# A minibinder for the archaeal UPF0235 protein AYK25_04275

Target sequence: MTSFTEAIKESKEGALLYLIVAPRSSQTVFPYKFNQWRKSIEIKVASAAKDNKANTEMIETLARFFQLSSNDVIIVNGEKSKEKIVCLRKVSKEIVIEKLKRFIHE

Starting binder sequence: DEELKELLYEYYYYMYRAMMYVRMAEYHENRKKAAAKAAGEDEDDYWEYDDEDERLLNLQDENYQKAMKALDRMKEILAAA

Computed backbone of the complex, before any changes:
């Protein structure tokens, strides 16, 4: 069984989070679930993909969840893709895992 | 050894299905990007998500999980031998 912790990597600046983003959803949900094949955590946002709206909502949603400034949530890869890598600055991998553990079910 | 043969069949069957749904998702995405391009939109910025995308994503992962269950069970049997 693949653990959700495979979606989280340590980095020099903080933690990297591997995501699959679903824009134009009926409601915003993070975390939605862990995708074992993609080794990524799914997030739903209400905003459309166009004009950076979904990315902005994703950043704000992550910032709220991890108690970070929006300036500390940086898209490292996949700005124009459903599959993204996001850096959470000033947060360790262990803290990210701890916060997610209560919300991701086996 | 009949259990191992059944599990190997299950593994390949579910992996094949997972890969099929990946290809269907790629086709669906490419069709949406082509439609966006035909409408004058920038297809590189078009990564919208609809109910079909969600259905295919779930099917990919559900079949992958079934394949991994079969693989894990095979590993248990071989480790016990």
């Amino acid at each position: 069984m693949t653990s959700f912790t495979e979606a989280i990597k340590e980095s020099k600046e903080g933690a990297l989070l591997y995501l699959i983003v679903a824009p134009r959803s009926s409601q915003t949900v993070f975390p939605y679930k862990f995708n074992q094949w993609r080794k990524s955590i799914e997030i739903k946002v209400a905003s459309a993909a166009k004009d950076n709206k979904a990315n902005t909502e994703m950043i704000e949603t992550l910032a709220r969840f991890f108690q970070l400034s929006s300036n500390d949530v940086i898209i490292v890869n996949g700005e124009k893709s459903k599959e993204k890598i996001v850096c959470l600055r000033k947060v360790s991998k262990e803290i990210v895992i701890e916060k997610l553990k209560r919300f991701i079910h086996e | 050894d009949e259990e191992l043969k059944e599990l190997l069949y299950e593994y390949y069957y579910y992996m094949y299905r997972a890969m099929m749904y990946v290809r269907m998702a790629e086709y669906h995405e490419n069709r949406k990007k082509a439609a966006a391009k035909a409408a004058g939109e920038d297809e590189d910025d078009y990564w919208e998500y609809d109910d079909e995308d969600e259905r295919l994503l779930n099917l990919q992962d559900e079949n992958y999980q079934k394949a991994m269950k079969a693989l894990d069970r095979m590993k248990e049997i071989l480790a016990a031998a």

The 81-residue binder meets its target with two helices and the loop between them. The helices lie against the target's Q36–R38 loop and nearby strands, while the binder's loop reaches a patch around target P23, A49 and K80–K84. All structures and effects on binding here are computed, not measured, and may be mistaken.

Each round mutates the working design, meaning the best binder so far.

## Round 1

Problem: What does R31K/Q60E do to the starting binder?

Solution: The pair is expected to enhance affinity, and both mutations enter the working design. In helix 2, binder Q60 hydrogen-bonds to target R38, whereas E60 forms a salt bridge with it and also packs against target W37. Binder position 31, in helix 1, has no stable contact before or after. The new charge pair is the likelier cause, although the mutations are not tested separately.

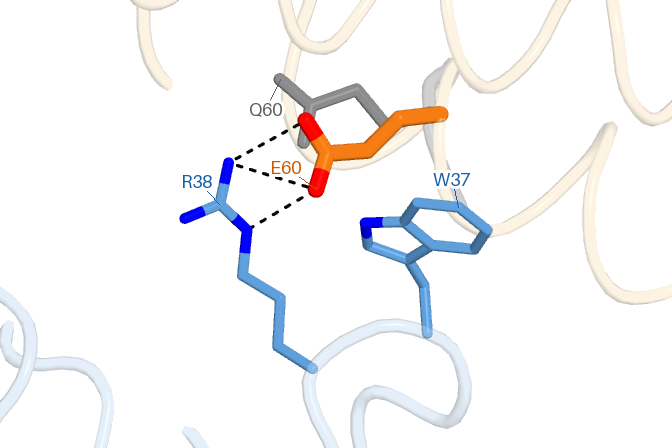
Q60E beside target W37 and R38, with the old side chain gray, the new one orange and target residues blue. Only one of the repeated predictions is pictured each time, with dashes for its possible hydrogen bonds; the description keeps to bonds found in a majority of the models.

## Round 2

Problem: How does D61Q, in helix 2, fare?

Solution: It is expected to reduce affinity sharply. Binder D61 hydrogen-bonds to the backbone of target Q36 and W37. Glutamine still rests on target N35 and Q36, but its backbone bonds shift to F34 and Q36. A short, charged hydrogen-bond acceptor seems to fit this target loop better than a longer, neutral amide.

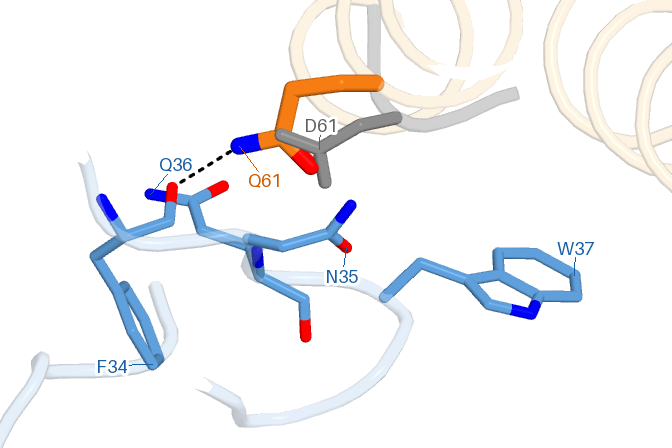
D61Q with target F34, N35, Q36 and W37.

## Round 3

Problem: L57W puts a large aromatic ring on helix 2. What follows?

Solution: A large reduction in affinity is expected. Binder L57 lies against target I20 and R38, and with tryptophan there the binder cannot be placed reliably. There are no new contacts to read, but the ring may be too bulky for the space leucine fills.

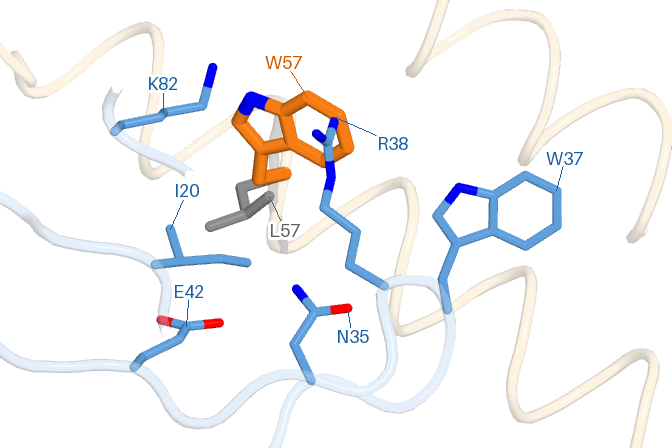
L57W overlaid on the earlier pose, near target I20, W37, R38 and E42.

## Round 4

Problem: What is the effect of W47V/E60Y?

Solution: Together they are expected to reduce affinity greatly. Binder W47 reaches from the loop to target V21, P23, A49, A54, K80, S81, K82 and K84, while binder E60 pairs with target R38. The variant has no dependable binding pose. Valine offers far less surface and tyrosine has no charge, so either could be responsible.

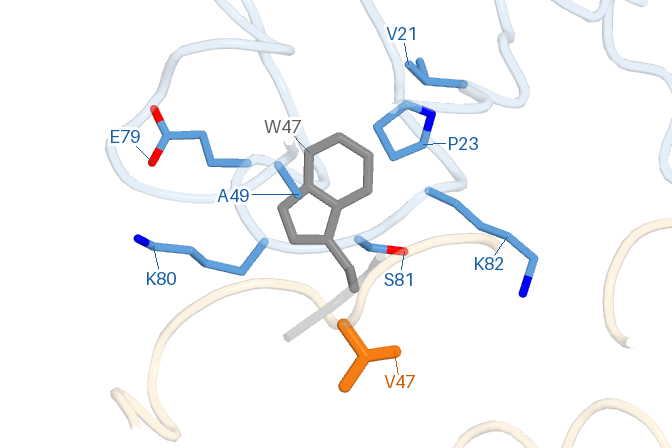
W47V overlaid on the earlier pose, among target V21, P23, A49 and E79–K82.

## Round 5

Problem: D61T/D72Q replaces two acids on helix 2. How does it compare?

Solution: This variant is expected to reduce affinity. Binder T61 only grazes target N35, without aspartate's backbone bonds, and binder Q72 loses the bond D72 makes to the backbone of target M1. Binder L57 also slips off target I20. The lost hydrogen bonds plausibly matter, but each mutation's share is unknown.

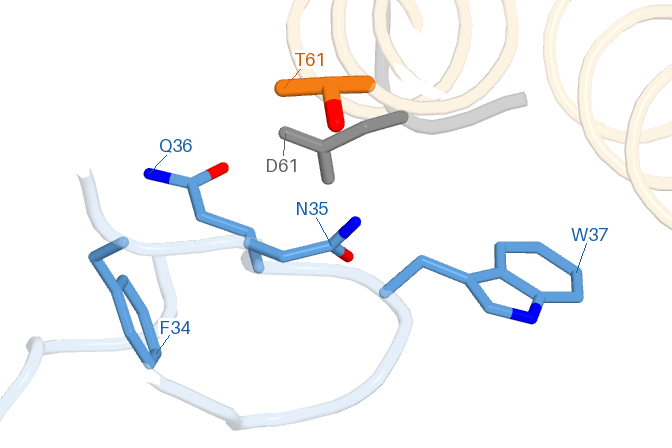
D61T beside target F34–W37.

## Round 6

Problem: What happens with E60D?

Solution: Affinity is expected to fall steeply. Binder E60 touches target W37 and forms a salt bridge with R38, but the aspartate variant yields no trustworthy pose. Since the charge is unchanged, reach is the likely issue: aspartate is one methylene shorter.

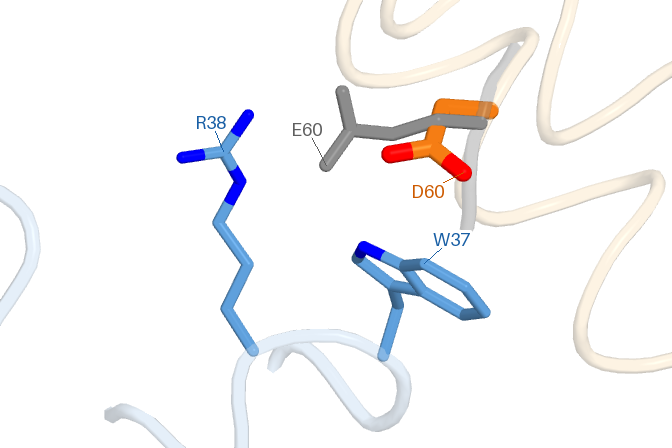
E60D overlaid on the earlier pose, with target W37 and R38.

## Round 7

Problem: How does A18V, in helix 1, affect the design?

Solution: It is expected to enhance affinity greatly and joins the working design. Binder A18 has no lasting contact, whereas valine reaches target W37, alongside binder M15, M19 and V22. Its extra methyl groups probably fill a gap in the hydrophobic surface around that ring.

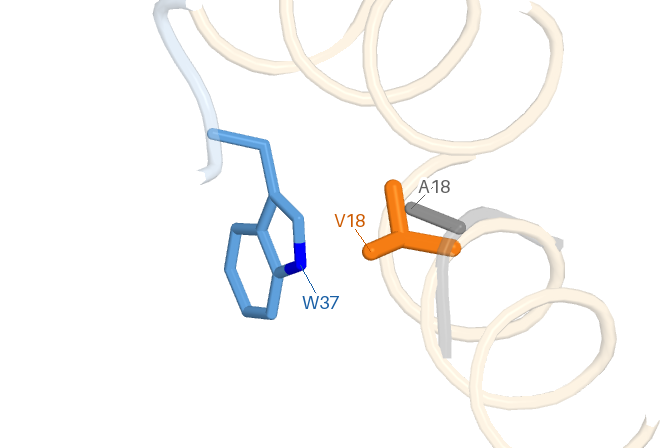
A18V next to target W37.

## Round 8

Problem: What comes of D45Q/E48W in the binder's loop?

Solution: Reduced affinity is expected. Binder D45 forms a salt bridge with target K80, while Q45 merely brushes K80 and A49–D51. Binder E48 hydrogen-bonds to the backbone of target A49 and K50, while W48 finds no steady partner. Both acids appear to tether the loop, and either loss could explain the result.

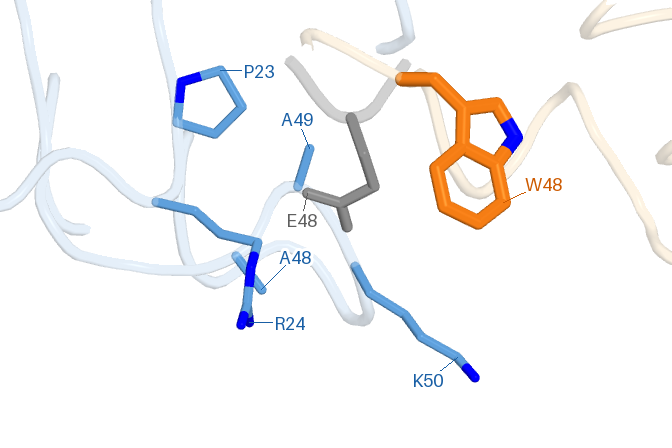
E48W near target P23, R24 and A48–K50.

## Round 9

Problem: D61N exchanges an acid for its amide. What is the result?

Solution: The exchange is expected to reduce affinity. Binder N61 keeps the hydrogen bonds to the backbone of target Q36 and W37 and still touches N35, but no longer packs against Q36. A neutral amide probably accepts these bonds less strongly than a carboxylate of similar shape.

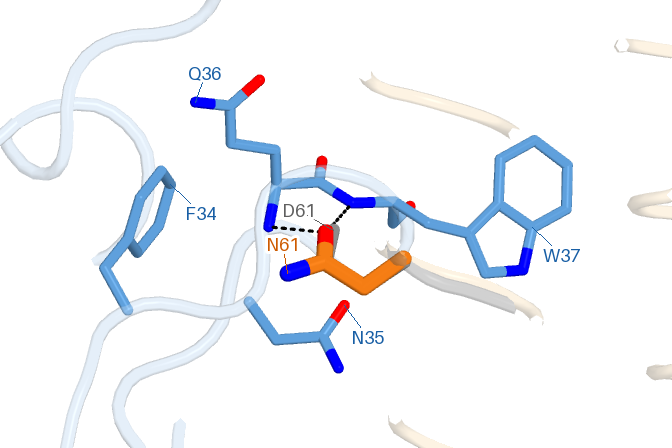
D61N alongside target F34–W37.

## Round 10

Problem: How does E48D compare with the working design?

Solution: It is expected to reduce affinity. Binder D48 keeps the backbone bond to target A49, but loses the one to K50 and trades packing on target A48 and A49 for R24. Elsewhere, binder D45 stops packing against target K80, and binder D53 gains a salt bridge to target K82. The shorter acid apparently cannot span the same stretch of backbone.

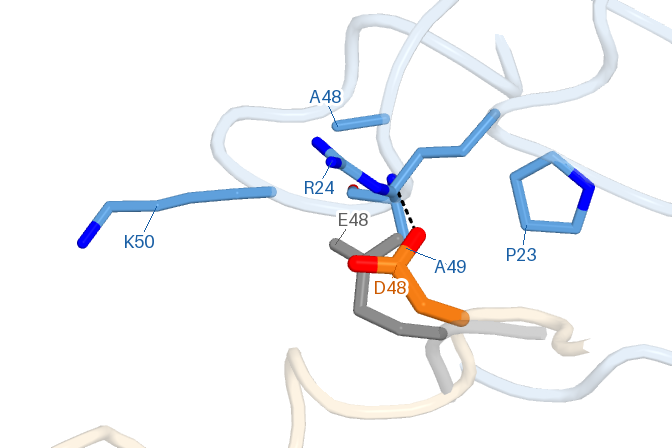
E48D with target P23, R24 and A48–K50.

## Round 11

Problem: E29D/Y64F alters both helices. What does it do?

Solution: Affinity is expected to stay about the same, so the pair is not kept. Binder D29 preserves the salt bridge to target K82, and binder F64 covers target Q36 and W37 as tyrosine does, suggesting that the hydroxyl is dispensable. New contacts from binder D53 to target K82 and binder L57 to target E42 bring no evident net gain.

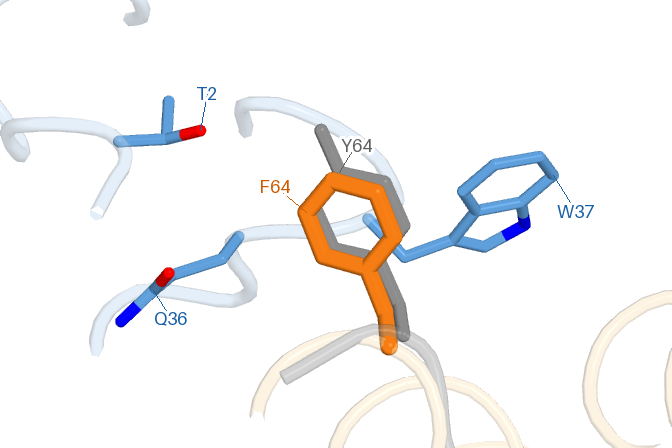
Y64F near target T2, Q36 and W37.

## Round 12

Problem: W47D places an acid near the target's lysines. How does it fare?

Solution: A severe reduction in affinity is expected. Binder D47 gains a salt bridge and a backbone-to-backbone hydrogen bond with target K82, but gives up most of tryptophan's packing and sits near the like charge of target E83. Binder E48 also loses its bonds to target A49 and K50. The ring may both fill this site and position the loop.

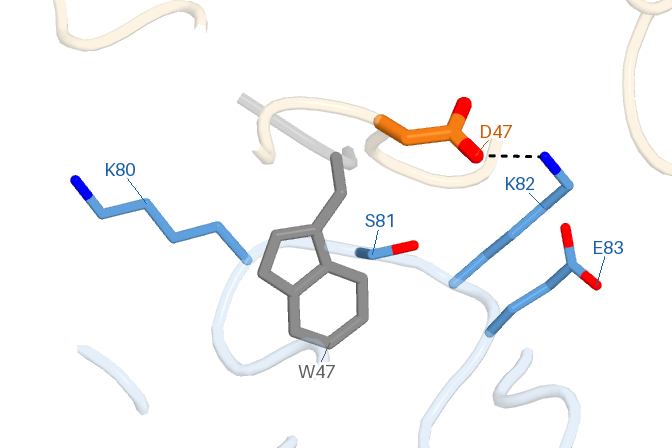
W47D with target K80–E83, the old binder overlaid on the new pose.

## Round 13

Problem: What does Q65V, in helix 2, change?

Solution: It is expected to leave affinity essentially unchanged, and the working design keeps Q65. Valine rests on target Q36 as glutamine does and also touches target M1. The amide therefore seems unnecessary here.

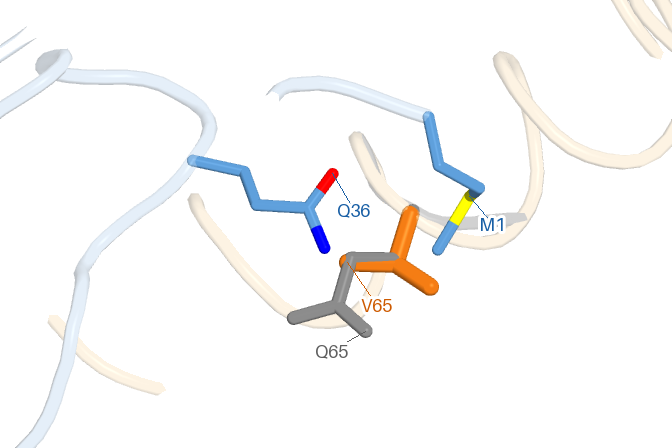
Q65V beside target M1 and Q36.

## Round 14

Problem: What happens with the combination E48D/D61N?

Solution: It is expected to reduce affinity strongly, more than either mutation alone. Binder D48 again loses the backbone bond to target K50, binder N61 its packing on target Q36, and binder D45 its packing on target K80. Costs at separate parts of the interface appear to accumulate.

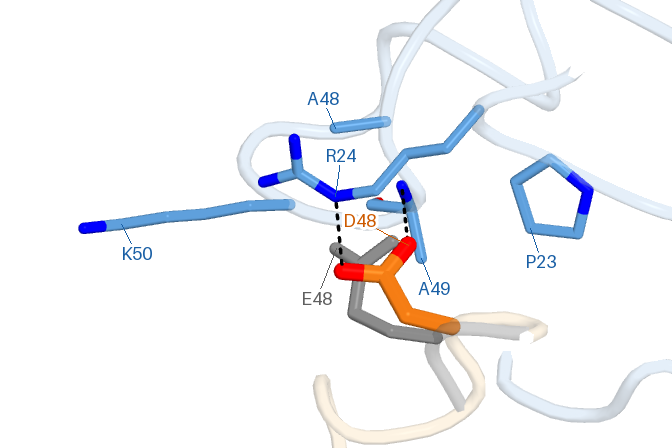
E48D among target P23, R24 and A48–K50.

## Round 15

Problem: Y64R/Q65D adds opposite charges to helix 2. What is the outcome?

Solution: Much lower affinity is expected. Binder Y64 lies against target Q36 and W37, and binder Q65 against Q36, but the variant cannot be positioned with confidence. Charges may suit this surface poorly, given that the neutral F64 and V65 are tolerated. Neither mutation is isolated.

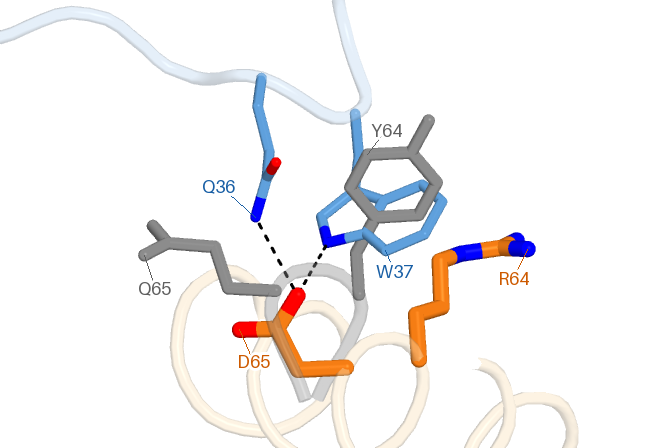
Y64R/Q65D with target Q36 and W37.

## Round 16

Problem: How does the design respond to L57K?

Solution: The mutation is expected to reduce affinity drastically. Leucine contacts target I20 and R38, and no reliable pose emerges with lysine. A positive charge would probably be unwelcome between a hydrophobic residue and an arginine. Together with L57W, this suggests that both size and polarity matter.

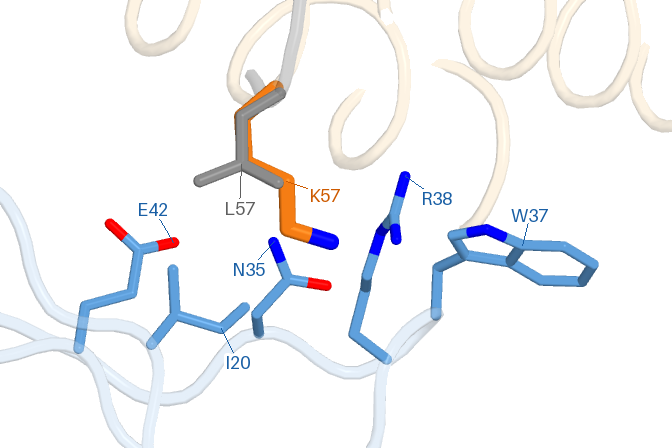
L57K overlaid on the earlier pose, near target I20, R38 and E42.

## Round 17

Problem: W47Y swaps one aromatic residue for another. What follows?

Solution: The swap is expected to reduce affinity greatly. Binder Y47 retains much of the packing and adds a hydrogen bond to target N55, but loses target V21, A54 and K84. The polar bond apparently cannot make up for the broader indole ring.

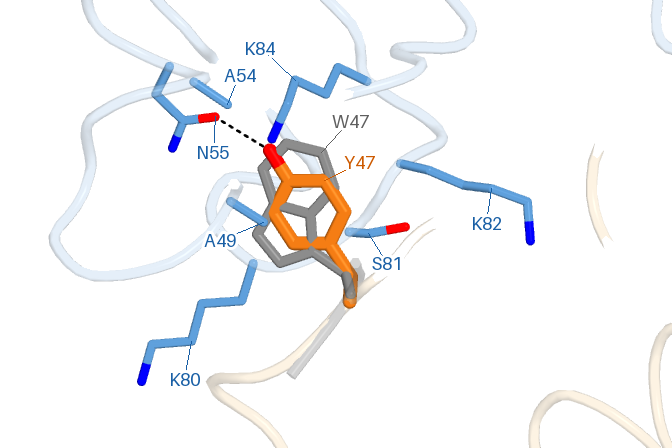
W47Y among target A49, A54, N55, K80–K82 and K84.

## Round 18

Problem: What is the effect of W47F?

Solution: It is expected to reduce affinity, though less than tyrosine does. Binder F47 loses target V21 and A54 but keeps K84, and binder E48 gains a salt bridge to target R24. The site may accommodate a plain ring more easily than one with a hydroxyl, while still preferring tryptophan's size.

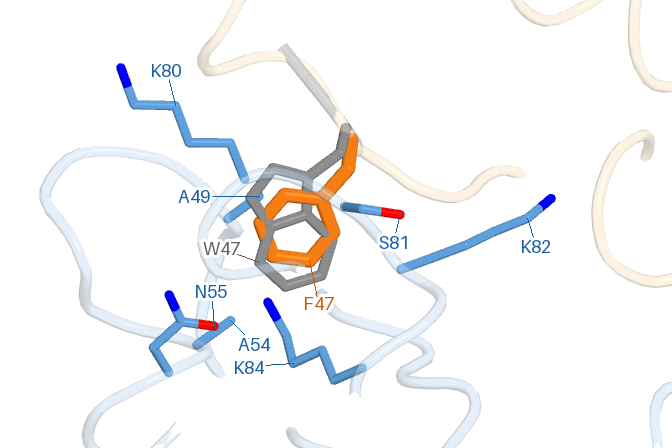
W47F among target A49, A54, N55, K80–K82 and K84.

## Round 19

Problem: How does Y49D/D61E fare?

Solution: The pair is expected to reduce affinity sharply. In the binder's loop, D49 gains a salt bridge to target K82 but loses tyrosine's packing on target A22 and P23. Neighboring E48 picks up target P23 and R24 and loses its bond to K50. Binder E61 keeps aspartate's contacts, which points toward the loop as the cause, although the longer acid could also contribute.

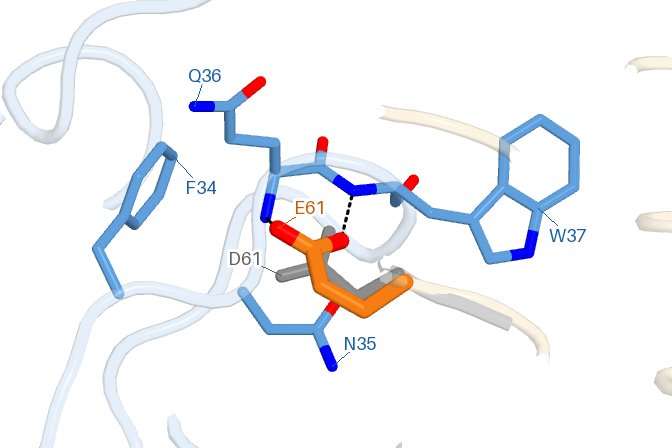
D61E beside target F34–W37.

## The resulting design

The best design carries A18V/R31K/Q60E, from rounds 1 and 7, and is expected to have much higher affinity than the starting binder.

Final binder sequence: DEELKELLYEYYYYMYRVMMYVRMAEYHENKKKAAAKAAGEDEDDYWEYDDEDERLLNLEDENYQKAMKALDRMKEILAAA

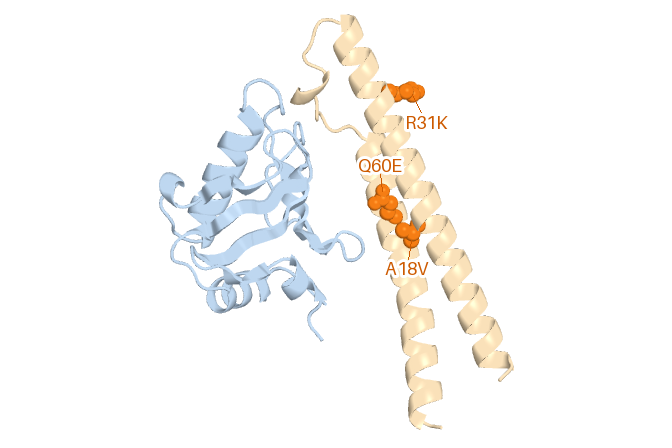
The final complex, with the target pale blue, the binder pale orange and side chains that differ from the start as orange spheres.

## What this target wants from a binder

The predictions favor a hydrophobic surround for target W37, built from binder M15, V18, M19 and V22 and an aromatic ring at 64. Valine at 18 gives the clearest single gain. Nearby, they favor binder L57 against target I20, a glutamate at 60 long enough to reach target R38, and an aspartate at 61 to accept hydrogen bonds from the backbone of target Q36 and W37.

In the binder's loop, the predictions favor tryptophan at 47 over every alternative tried, and glutamate at 48 for the backbone of target A49 and K50. Binder D45 and Y49 also look worth keeping, though that evidence comes from paired mutations. Binder D29 with F64, or V65 alone, makes little predicted difference.

The changes to avoid, by these predictions, are shrinking binder W47, shortening the acids at 48 and 60, neutralizing 61, putting bulk or positive charge at 57, and charging 64 and 65 together. In these models, a new salt bridge or hydrogen bond does not repay the loss of well-fitted aromatic packing.